Side-chain edits in a minibinder against an Acidovorax UPF0250 protein

The target was the UPF0250 protein RP29_08715 from Acidovorax. Its binding site spanned several β-strands, including the C-terminal one, together with nearby loops and one face of a helix.

Target sequence: MTSSVPPSSNGLDDTTPDPRKDSLIEYPCLFPVKVMGLKTDDFFLQMAALAQRHDPFLDPASIAQRDSSSGKYISLTITITATSREHLDNFYRALTSHPLVKYAL

Starting sequence of the 73-residue helical minibinder: QESAALRRKLARAPARTRRRLERVLNRIVNGLGFDREEAERALLAALAYRIDRPVEDLDLEDIARRHRELLRQ

Structure prediction before any mutation:
Amino acid sequence: MTSSVPPSSNGLDDTTPDPRKDSLIEYPCLFPVKVMGLKTDDFFLQMAALAQRHDPFLDPASIAQRDSSSGKYISLTITITATSREHLDNFYRALTSHPLVKYAL
Amino acid sequence: QESAALRRKLARAPARTRRRLERVLNRIVNGLGFDREEAERALLAALAYRIDRPVEDLDLEDIARRHRELLRQ
Repeated sequence: MTSSVPPSSNGLDDTTPDPRKDSLIEYPCLFPVKVMGLKTDDFFLQMAALAQRHDPFLDPASIAQRDSSSGKYISLTITITATSREHLDNFYRALTSHPLVKYAL
Repeated sequence: QESAALRRKLARAPARTRRRLERVLNRIVNGLGFDREEAERALLAALAYRIDRPVEDLDLEDIARRHRELLRQ
């Protein structure tokens, strides 16, 4: 078993899920990330290439696009198949460090 | 319909948490000109990622109690 202590105590600290409160993201999963920047052809191409480096099966045609009201900015919804928390962290880090990205959500 | 549910989640958040989220939303909506409902959904997805929970299970009151540092942006 189990610990050498009867199970009435804290073996349940952070590892006992409360399905209504502390659910973890289950991997793999489809995870949508919104990336916003100035609307240029270069922005879309660079974001698609970056996304494909992190998810080689991603189809660039699947990237949803929405213009800002003035047409100056664009929001891309990039849905990757995230295989782990580390994978998703690496993708977010690449997005937030990219000079063309104003926001990555 | 779906956006109404998201807006209800934001309205139930504690005031301090709501103000921080509203600042981010204001920059996206009024600063960049994006739709508020879409910005809200994106923000909730980002919060779900940061606390490692599915978006469907988000509770902003609970996030404010447990993860104050995640709301500093």

All structures and effects on binding described here came from structure prediction, not from experiments.

At the start, binder I28 and L32 in helix 2 lay against target M36 and Y103, while G33 and F34 in the following loop met the region around target S68. Binder helix 3 ran from target R66 past L105 to the helix bearing R85 and Y92. Each variant was made from the best design so far and compared with it, and its edits were kept only if it did better.

1. The edits A42→L/R50→G were predicted to weaken binding greatly. Binder A42 had fitted against target K34 and L105, while R50 only grazed target R85. The variant could not be placed reliably on the target. Leucine may have been too large for the space, and glycine may have destabilized helix 3.

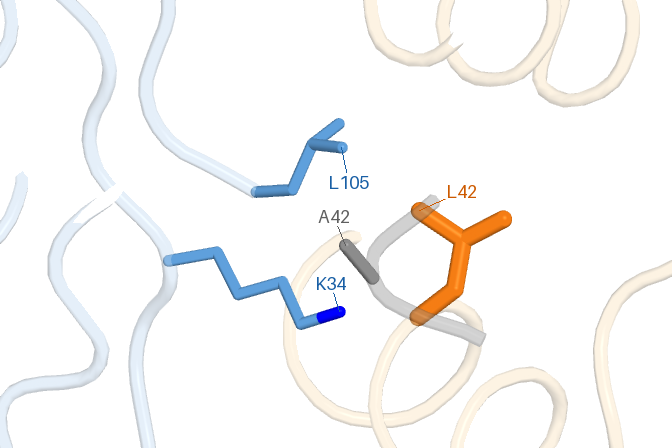
Binder A42→L beside target K34 and L105, with the old side chain gray, the new one orange and target residues blue. Throughout, dashed lines are the polar contacts of just the one model drawn; some don't hold up in repeat predictions, and the text doesn't count them.

2. G31→I/F34→Y/D57→R was predicted to weaken binding, and its position on the target was uncertain. Binder F34 had nestled among target M36, D67, S68, Y73, I74 and S75, where an added hydroxyl might fit poorly. The other edits put bulk near target Y73 and replaced a hydrogen-bond partner of target S23, so either could also have contributed.

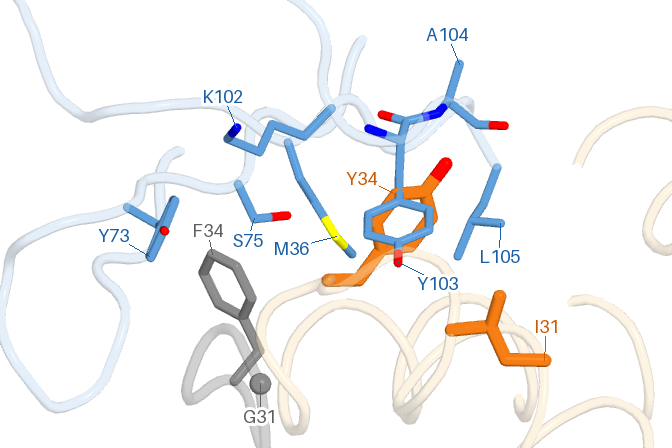
F34→Y/G31→I overlaid on the earlier pose, near target M36, Y73, S75 and Y103.

3. A46→R/I51→S was predicted to strengthen binding, and both edits were carried forward. Binder A46 had touched only target L105. In a shifted pose, arginine kept that contact, reached target Y92 and hydrogen-bonded to the backbone of target A104. Position 51 had no stable contact before or after, so arginine's long chain and polar tip offered the likelier explanation, although neither edit was tested alone.

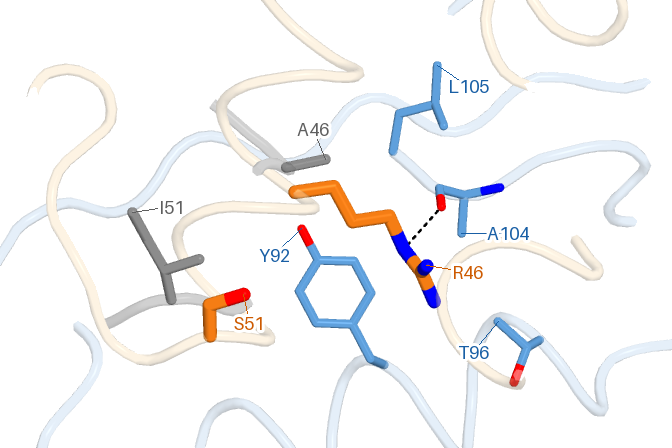
A46→R/I51→S with target Y92, T96, A104 and L105.

4. With L32→F/F34→V, binding was predicted to weaken. Binder F32 retained leucine's contacts with target M36, Y73 and Y103 but lost its backbone hydrogen bond to target S68. Valine, much smaller than the ring it replaced, merely brushed target S75. The pose moved, separating binder I28 from target M36, and a new salt bridge from binder E38 to target K34 apparently did not compensate.

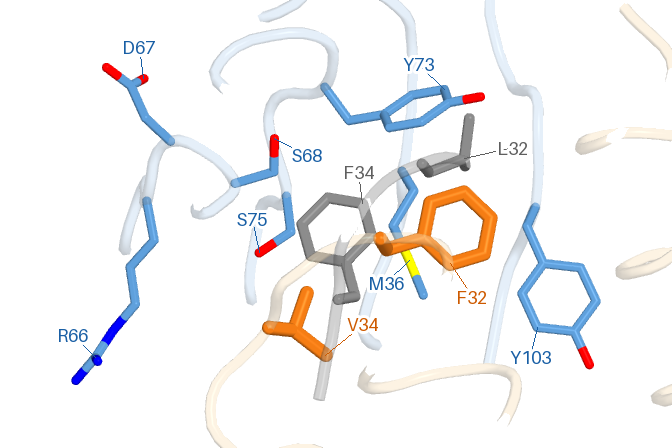
L32→F/F34→V with target M36, S68, Y73, S75 and Y103.

5. G33→T/R50→Q was predicted to weaken binding sharply, leaving no dependable pose. Binder G33 had made a backbone-to-backbone hydrogen bond with target S69. Glycine allows backbone angles that threonine resists, so the loop may have been distorted. Removing the positive charge of binder R50 from beside target R85 might have eased repulsion, but no benefit showed.

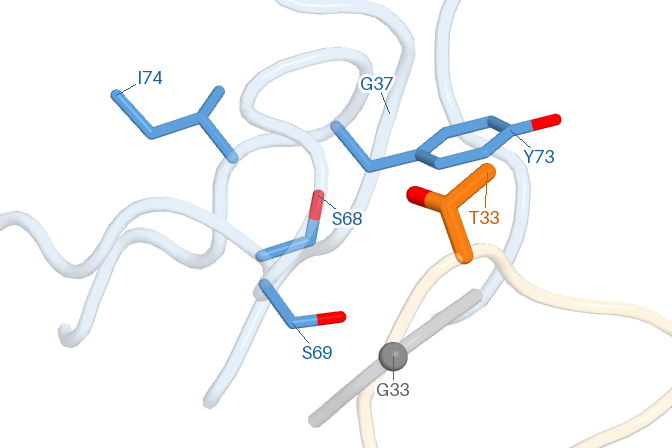
G33→T overlaid on the earlier pose, near target S68, S69 and Y73.

6. G33→S/P54→Y was predicted to weaken binding severely, and no clear complex emerged. Binder P54 had no lasting target contact in the best design so far, which pointed toward the glycine edit. Even a side chain as small as serine's may have disturbed the backbone pairing with target S69.

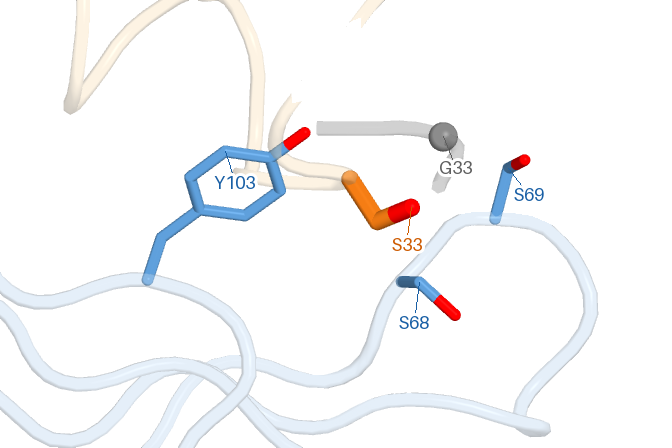
G33→S overlaid on the earlier pose, near target S68, S69 and Y103.

7. For F34→I/L43→P, the prediction was much weaker binding, without a reliable placement. Branched isoleucine probably could not reproduce the flat ring's fit against target M36 and Y73. Binder L43 had scarcely reached target L105, but proline lacks a backbone amide hydrogen and may have broken helix 3.

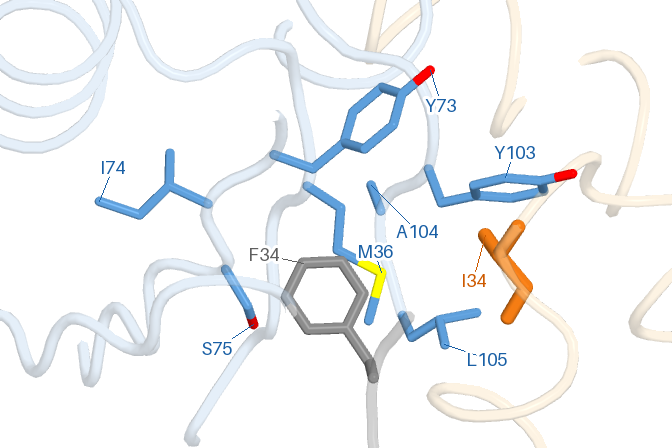
F34→I overlaid on the earlier pose, near target M36, Y73, I74 and S75.

8. S51→D/D52→E was predicted to weaken binding. Binder D52 had formed a salt bridge with target R20, whereas the longer glutamate paired with target R85 and touched S23. Position 51 still had no regular partner. One salt bridge thus replaced another, and the contacts did not clearly explain the decline.

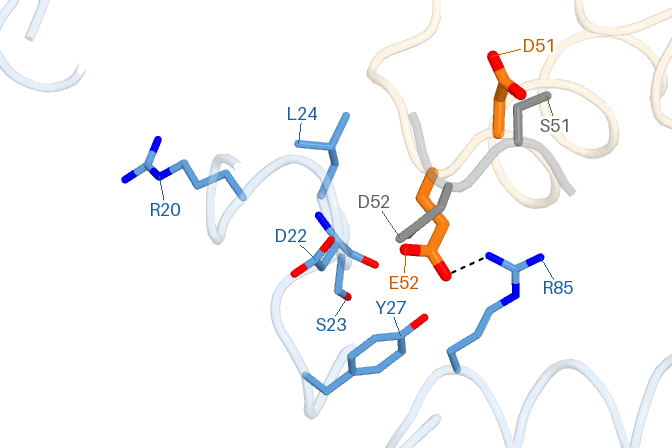
D52→E/S51→D with target R20, S23 and R85.

9. R27→L/Y49→V was predicted to weaken binding greatly, and the pose became uncertain. Binder Y49 had rested against target F31, R85, L88 and Y92 and hydrogen-bonded to target D89. Valine was probably too short to span that surface, and it had no polar tip. Binder R27 had only skimmed target Y103, making its replacement the less obvious cause.

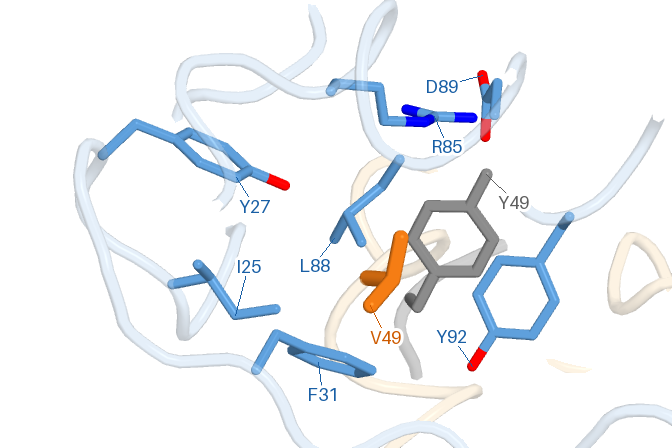
Y49→V with target F31, R85, L88, D89 and Y92.

10. With F34→R/E38→Q, binding was predicted to weaken drastically, and no trustworthy pose remained. The first edit put a charge where a nonpolar ring had lain against target M36 and Y73. The second removed the negative charge that paired with target R66. Both plausibly suited this partly hydrophobic, partly basic patch poorly.

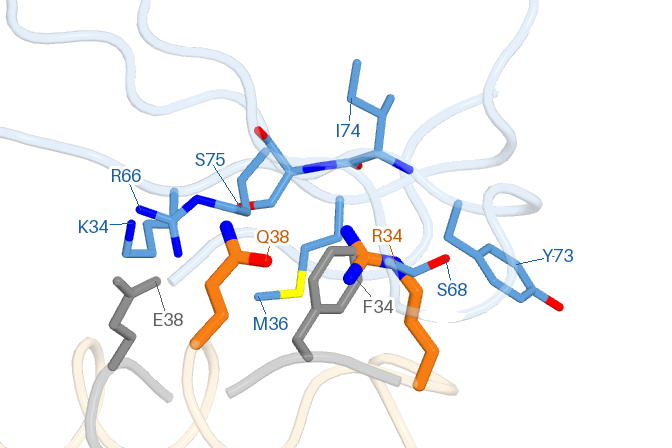
F34→R/E38→Q overlaid on the earlier pose, near target K34, M36, R66 and Y73.

11. F34→L/A42→F/P54→L was predicted to weaken binding substantially, with no settled placement. Leucine preserved the hydrophobic character of binder F34 but not its shape, while phenylalanine at 42 may have crowded target K34 and L105, as suspected for leucine in variant 1. Binder P54 had no steady contact to lose.

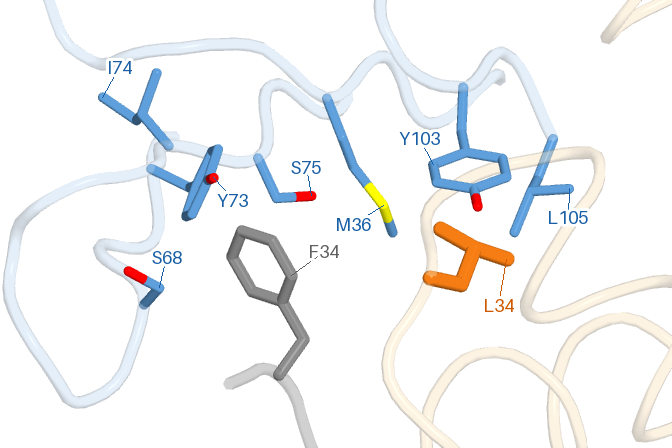
F34→L overlaid on the earlier pose, near target M36, S68, Y73 and S75.

12. R27→W/F34→M/Y49→V gave far weaker predicted binding and an unresolved pose. It removed the binder's aromatic rings from two separate patches, one around target M36 and one around target F31. Flexible methionine and short valine presumably filled them less well, and tryptophan near target Y103 did not rescue the variant.

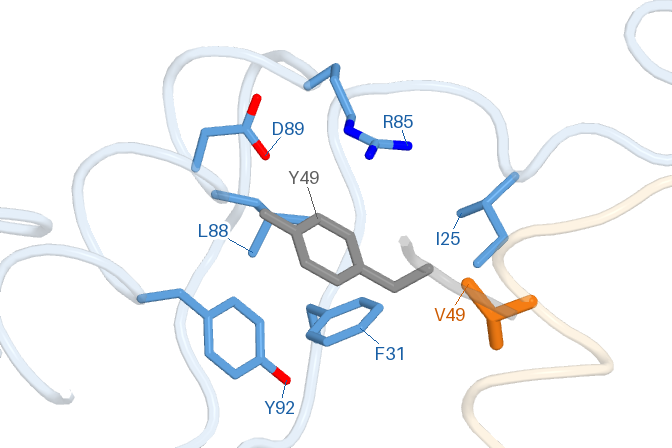
Y49→V overlaid on the earlier pose, near target F31, L88, D89 and Y92.

13. R27→K/L32→E was predicted to weaken binding sharply, and the variant could not be positioned with confidence. Lysine conserved the charge at a marginal contact. The likelier cause was glutamate, which replaced a leucine lying against target M36, Y73 and Y103. A carboxylate there would have to shed water with little in return.

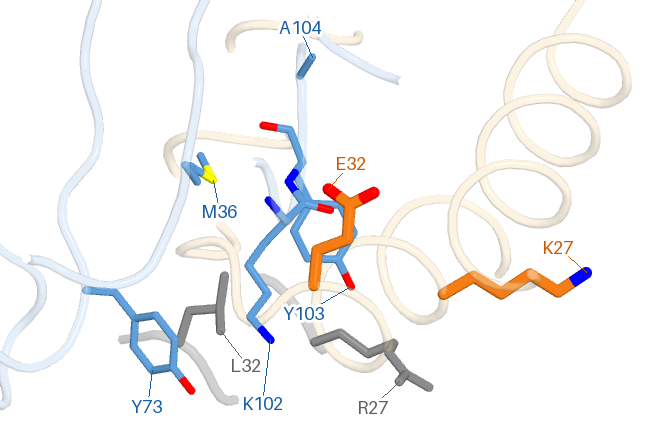
L32→E/R27→K overlaid on the earlier pose, near target M36, Y73, K102 and Y103.

14. After F34→A/A39→R, predicted binding fell steeply and the pose was unreliable. Alanine removed the entire ring from the binder loop's main contact. Binder A39 had made only glancing contact with target L105, and arginine there may have brought an unfavorable charge near target K34, though the missing ring could have been enough.

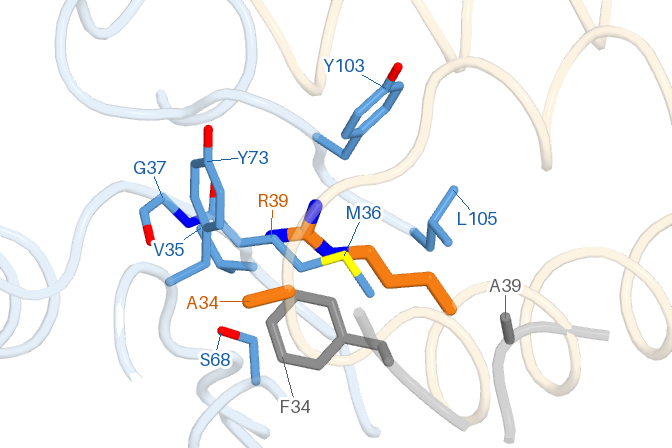
F34→A/A39→R overlaid on the earlier pose, near target M36, Y73 and L105.

15. I28→T/L43→I/R46→F was predicted to weaken binding greatly, yielding no convincing complex. Threonine offered less nonpolar surface than binder I28 had presented to target M36, Y103 and L105. Phenylalanine could not make arginine's hydrogen bond to the backbone of target A104. Either loss seemed more serious than the conservative edit at 43, on the fringe of the interface.

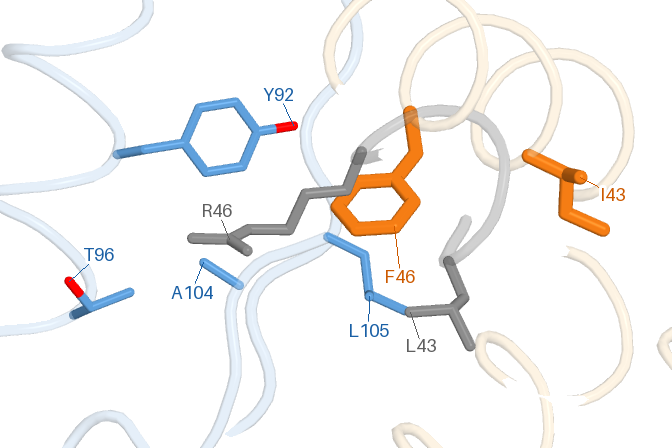
R46→F/L43→I with target Y92, T96, A104 and L105.

16. For I28→Y/L32→I, binding was predicted to weaken severely, with the placement left in doubt. Binder I28 and L32 had shared the surface formed by target M36 and Y103. Both replacements were largely hydrophobic, but one was bulkier and the other branched closer to the backbone, suggesting that this patch was sensitive to shape.

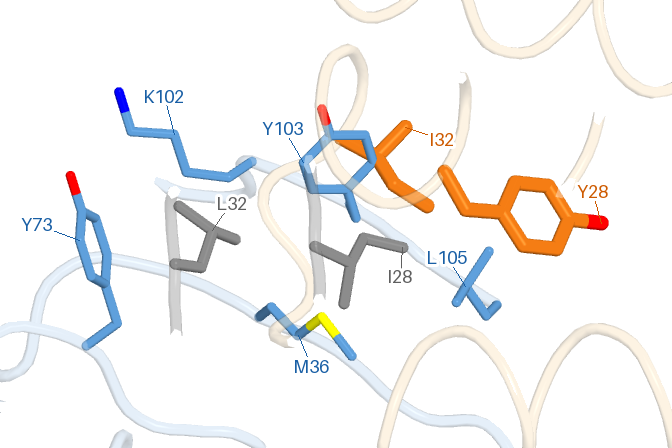
L32→I/I28→Y overlaid on the earlier pose, near target M36, Y73, Y103 and L105.

17. A39→E/R50→K was predicted to weaken binding by a wide margin, and no firm pose was found. Lysine kept a positive charge near target R85, while glutamate introduced a negative one beside the nonpolar side chain of target L105. Together with variant 14, this suggested that binder position 39 tolerated neither charge, although both variants carried a second edit.

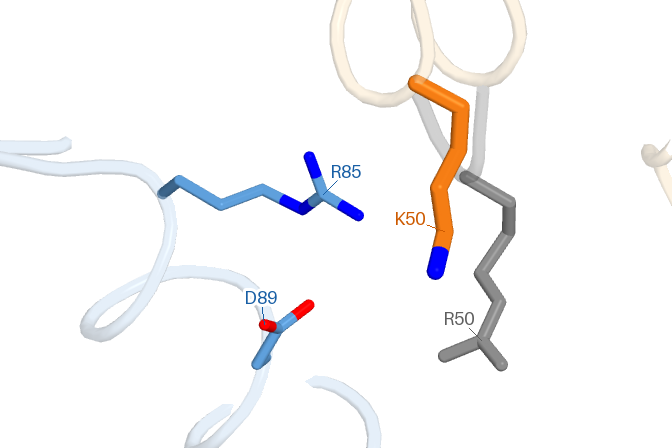
R50→K with target R85 and D89.

18. R27→E/A39→M/Y49→Q was predicted to strengthen binding, and the variant became the best design so far. Where alanine had hardly reached target L105, methionine lay against target K34, M36 and L105, plausibly filling unused space with a flexible, uncharged chain. Binder E27 made fuller contact with target Y103, and binder E38 gained a salt bridge to target K34.
Binder Q49 gave up tyrosine's contacts with target R85, D89 and Y92, but it stayed against target F31 and L88 and hydrogen-bonded to target Y27. An aromatic ring was therefore not essential there. The gain came despite binder R53 approaching the similarly charged target R85, and it could not be assigned to one edit.

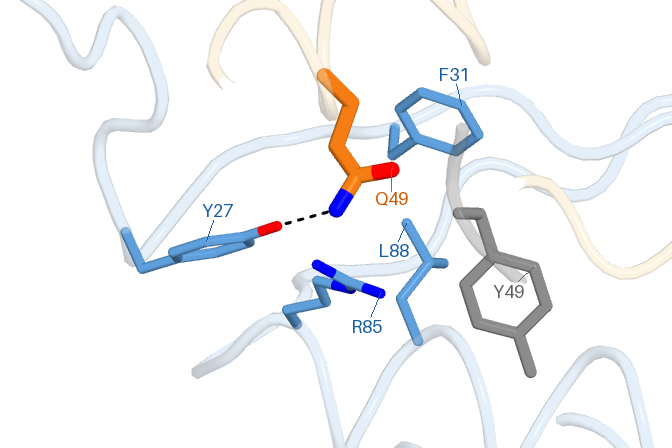
Y49→Q, with the old binder overlaid on the new pose, near target Y27, F31, R85 and L88.

19. With A13→F/A48→E, binding was predicted to strengthen, and both edits were kept. Neither position had a stable target contact before or after, so direct contacts did not explain the result. The pose shifted, however: binder E27 gained a hydrogen bond to target Y103, binder D59 settled against target Y92 and R93, and binder L70 left target Y103. The edits may have acted indirectly, through the binder's own conformation.

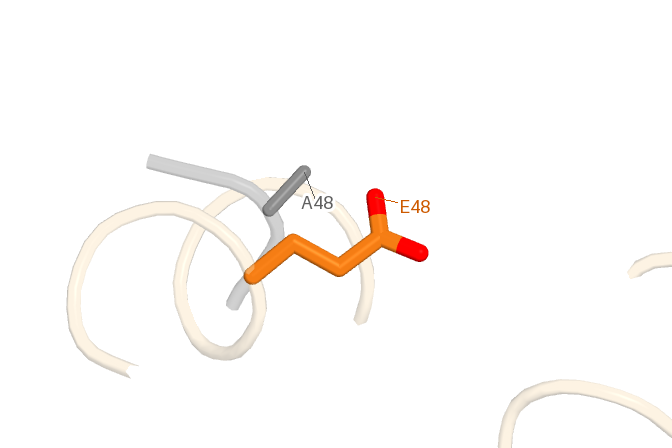
A48→E, with no target residue close enough to be drawn.

Variant 19 was the best design overall and was predicted to bind far more strongly than the start. It carried A13→F/R27→E/A39→M/A46→R/A48→E/Y49→Q/I51→S.

Final sequence: QESAALRRKLARFPARTRRRLERVLNEIVNGLGFDREEMERALLARLEQRSDRPVEDLDLEDIARRHRELLRQ

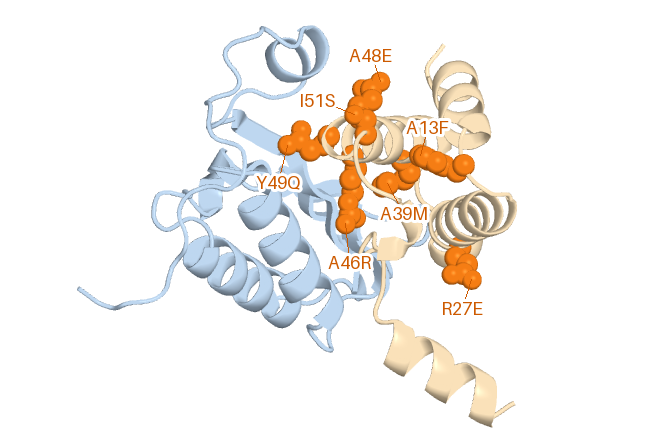
The final complex, with the target pale blue, the binder pale orange and side chains that differ from the start as orange spheres.

The predictions favored a binder that covered target M36, Y73, Y103 and L105 with well-fitted nonpolar side chains: isoleucine at binder position 28, leucine at 32, phenylalanine at 34 and methionine at 39. They also favored glycine at 33, whose backbone paired with target S69, and a small alanine at 42 against target K34 and L105.

Around this core, the favored design supplied polar partners with enough reach. Binder E27 hydrogen-bonded to target Y103, E38 bridged target K34 and R66, R46 reached the backbone of target A104, and Q49 bonded to target Y27 while touching target F31 and L88. Along the target helix, binder R50 and R53 paired with target D89, D52 with target R85, and D59 with target R93.

The predictions argued against replacing binder G33 or F34, reshaping I28 or L32, placing charge at 32 or 39, or enlarging A42. They also disfavored a short valine at 49, loss of the hydrogen-bond donor at 46, and proline or glycine within helix 3. Because every variant combined edits, these preferences remained inferences about individual positions.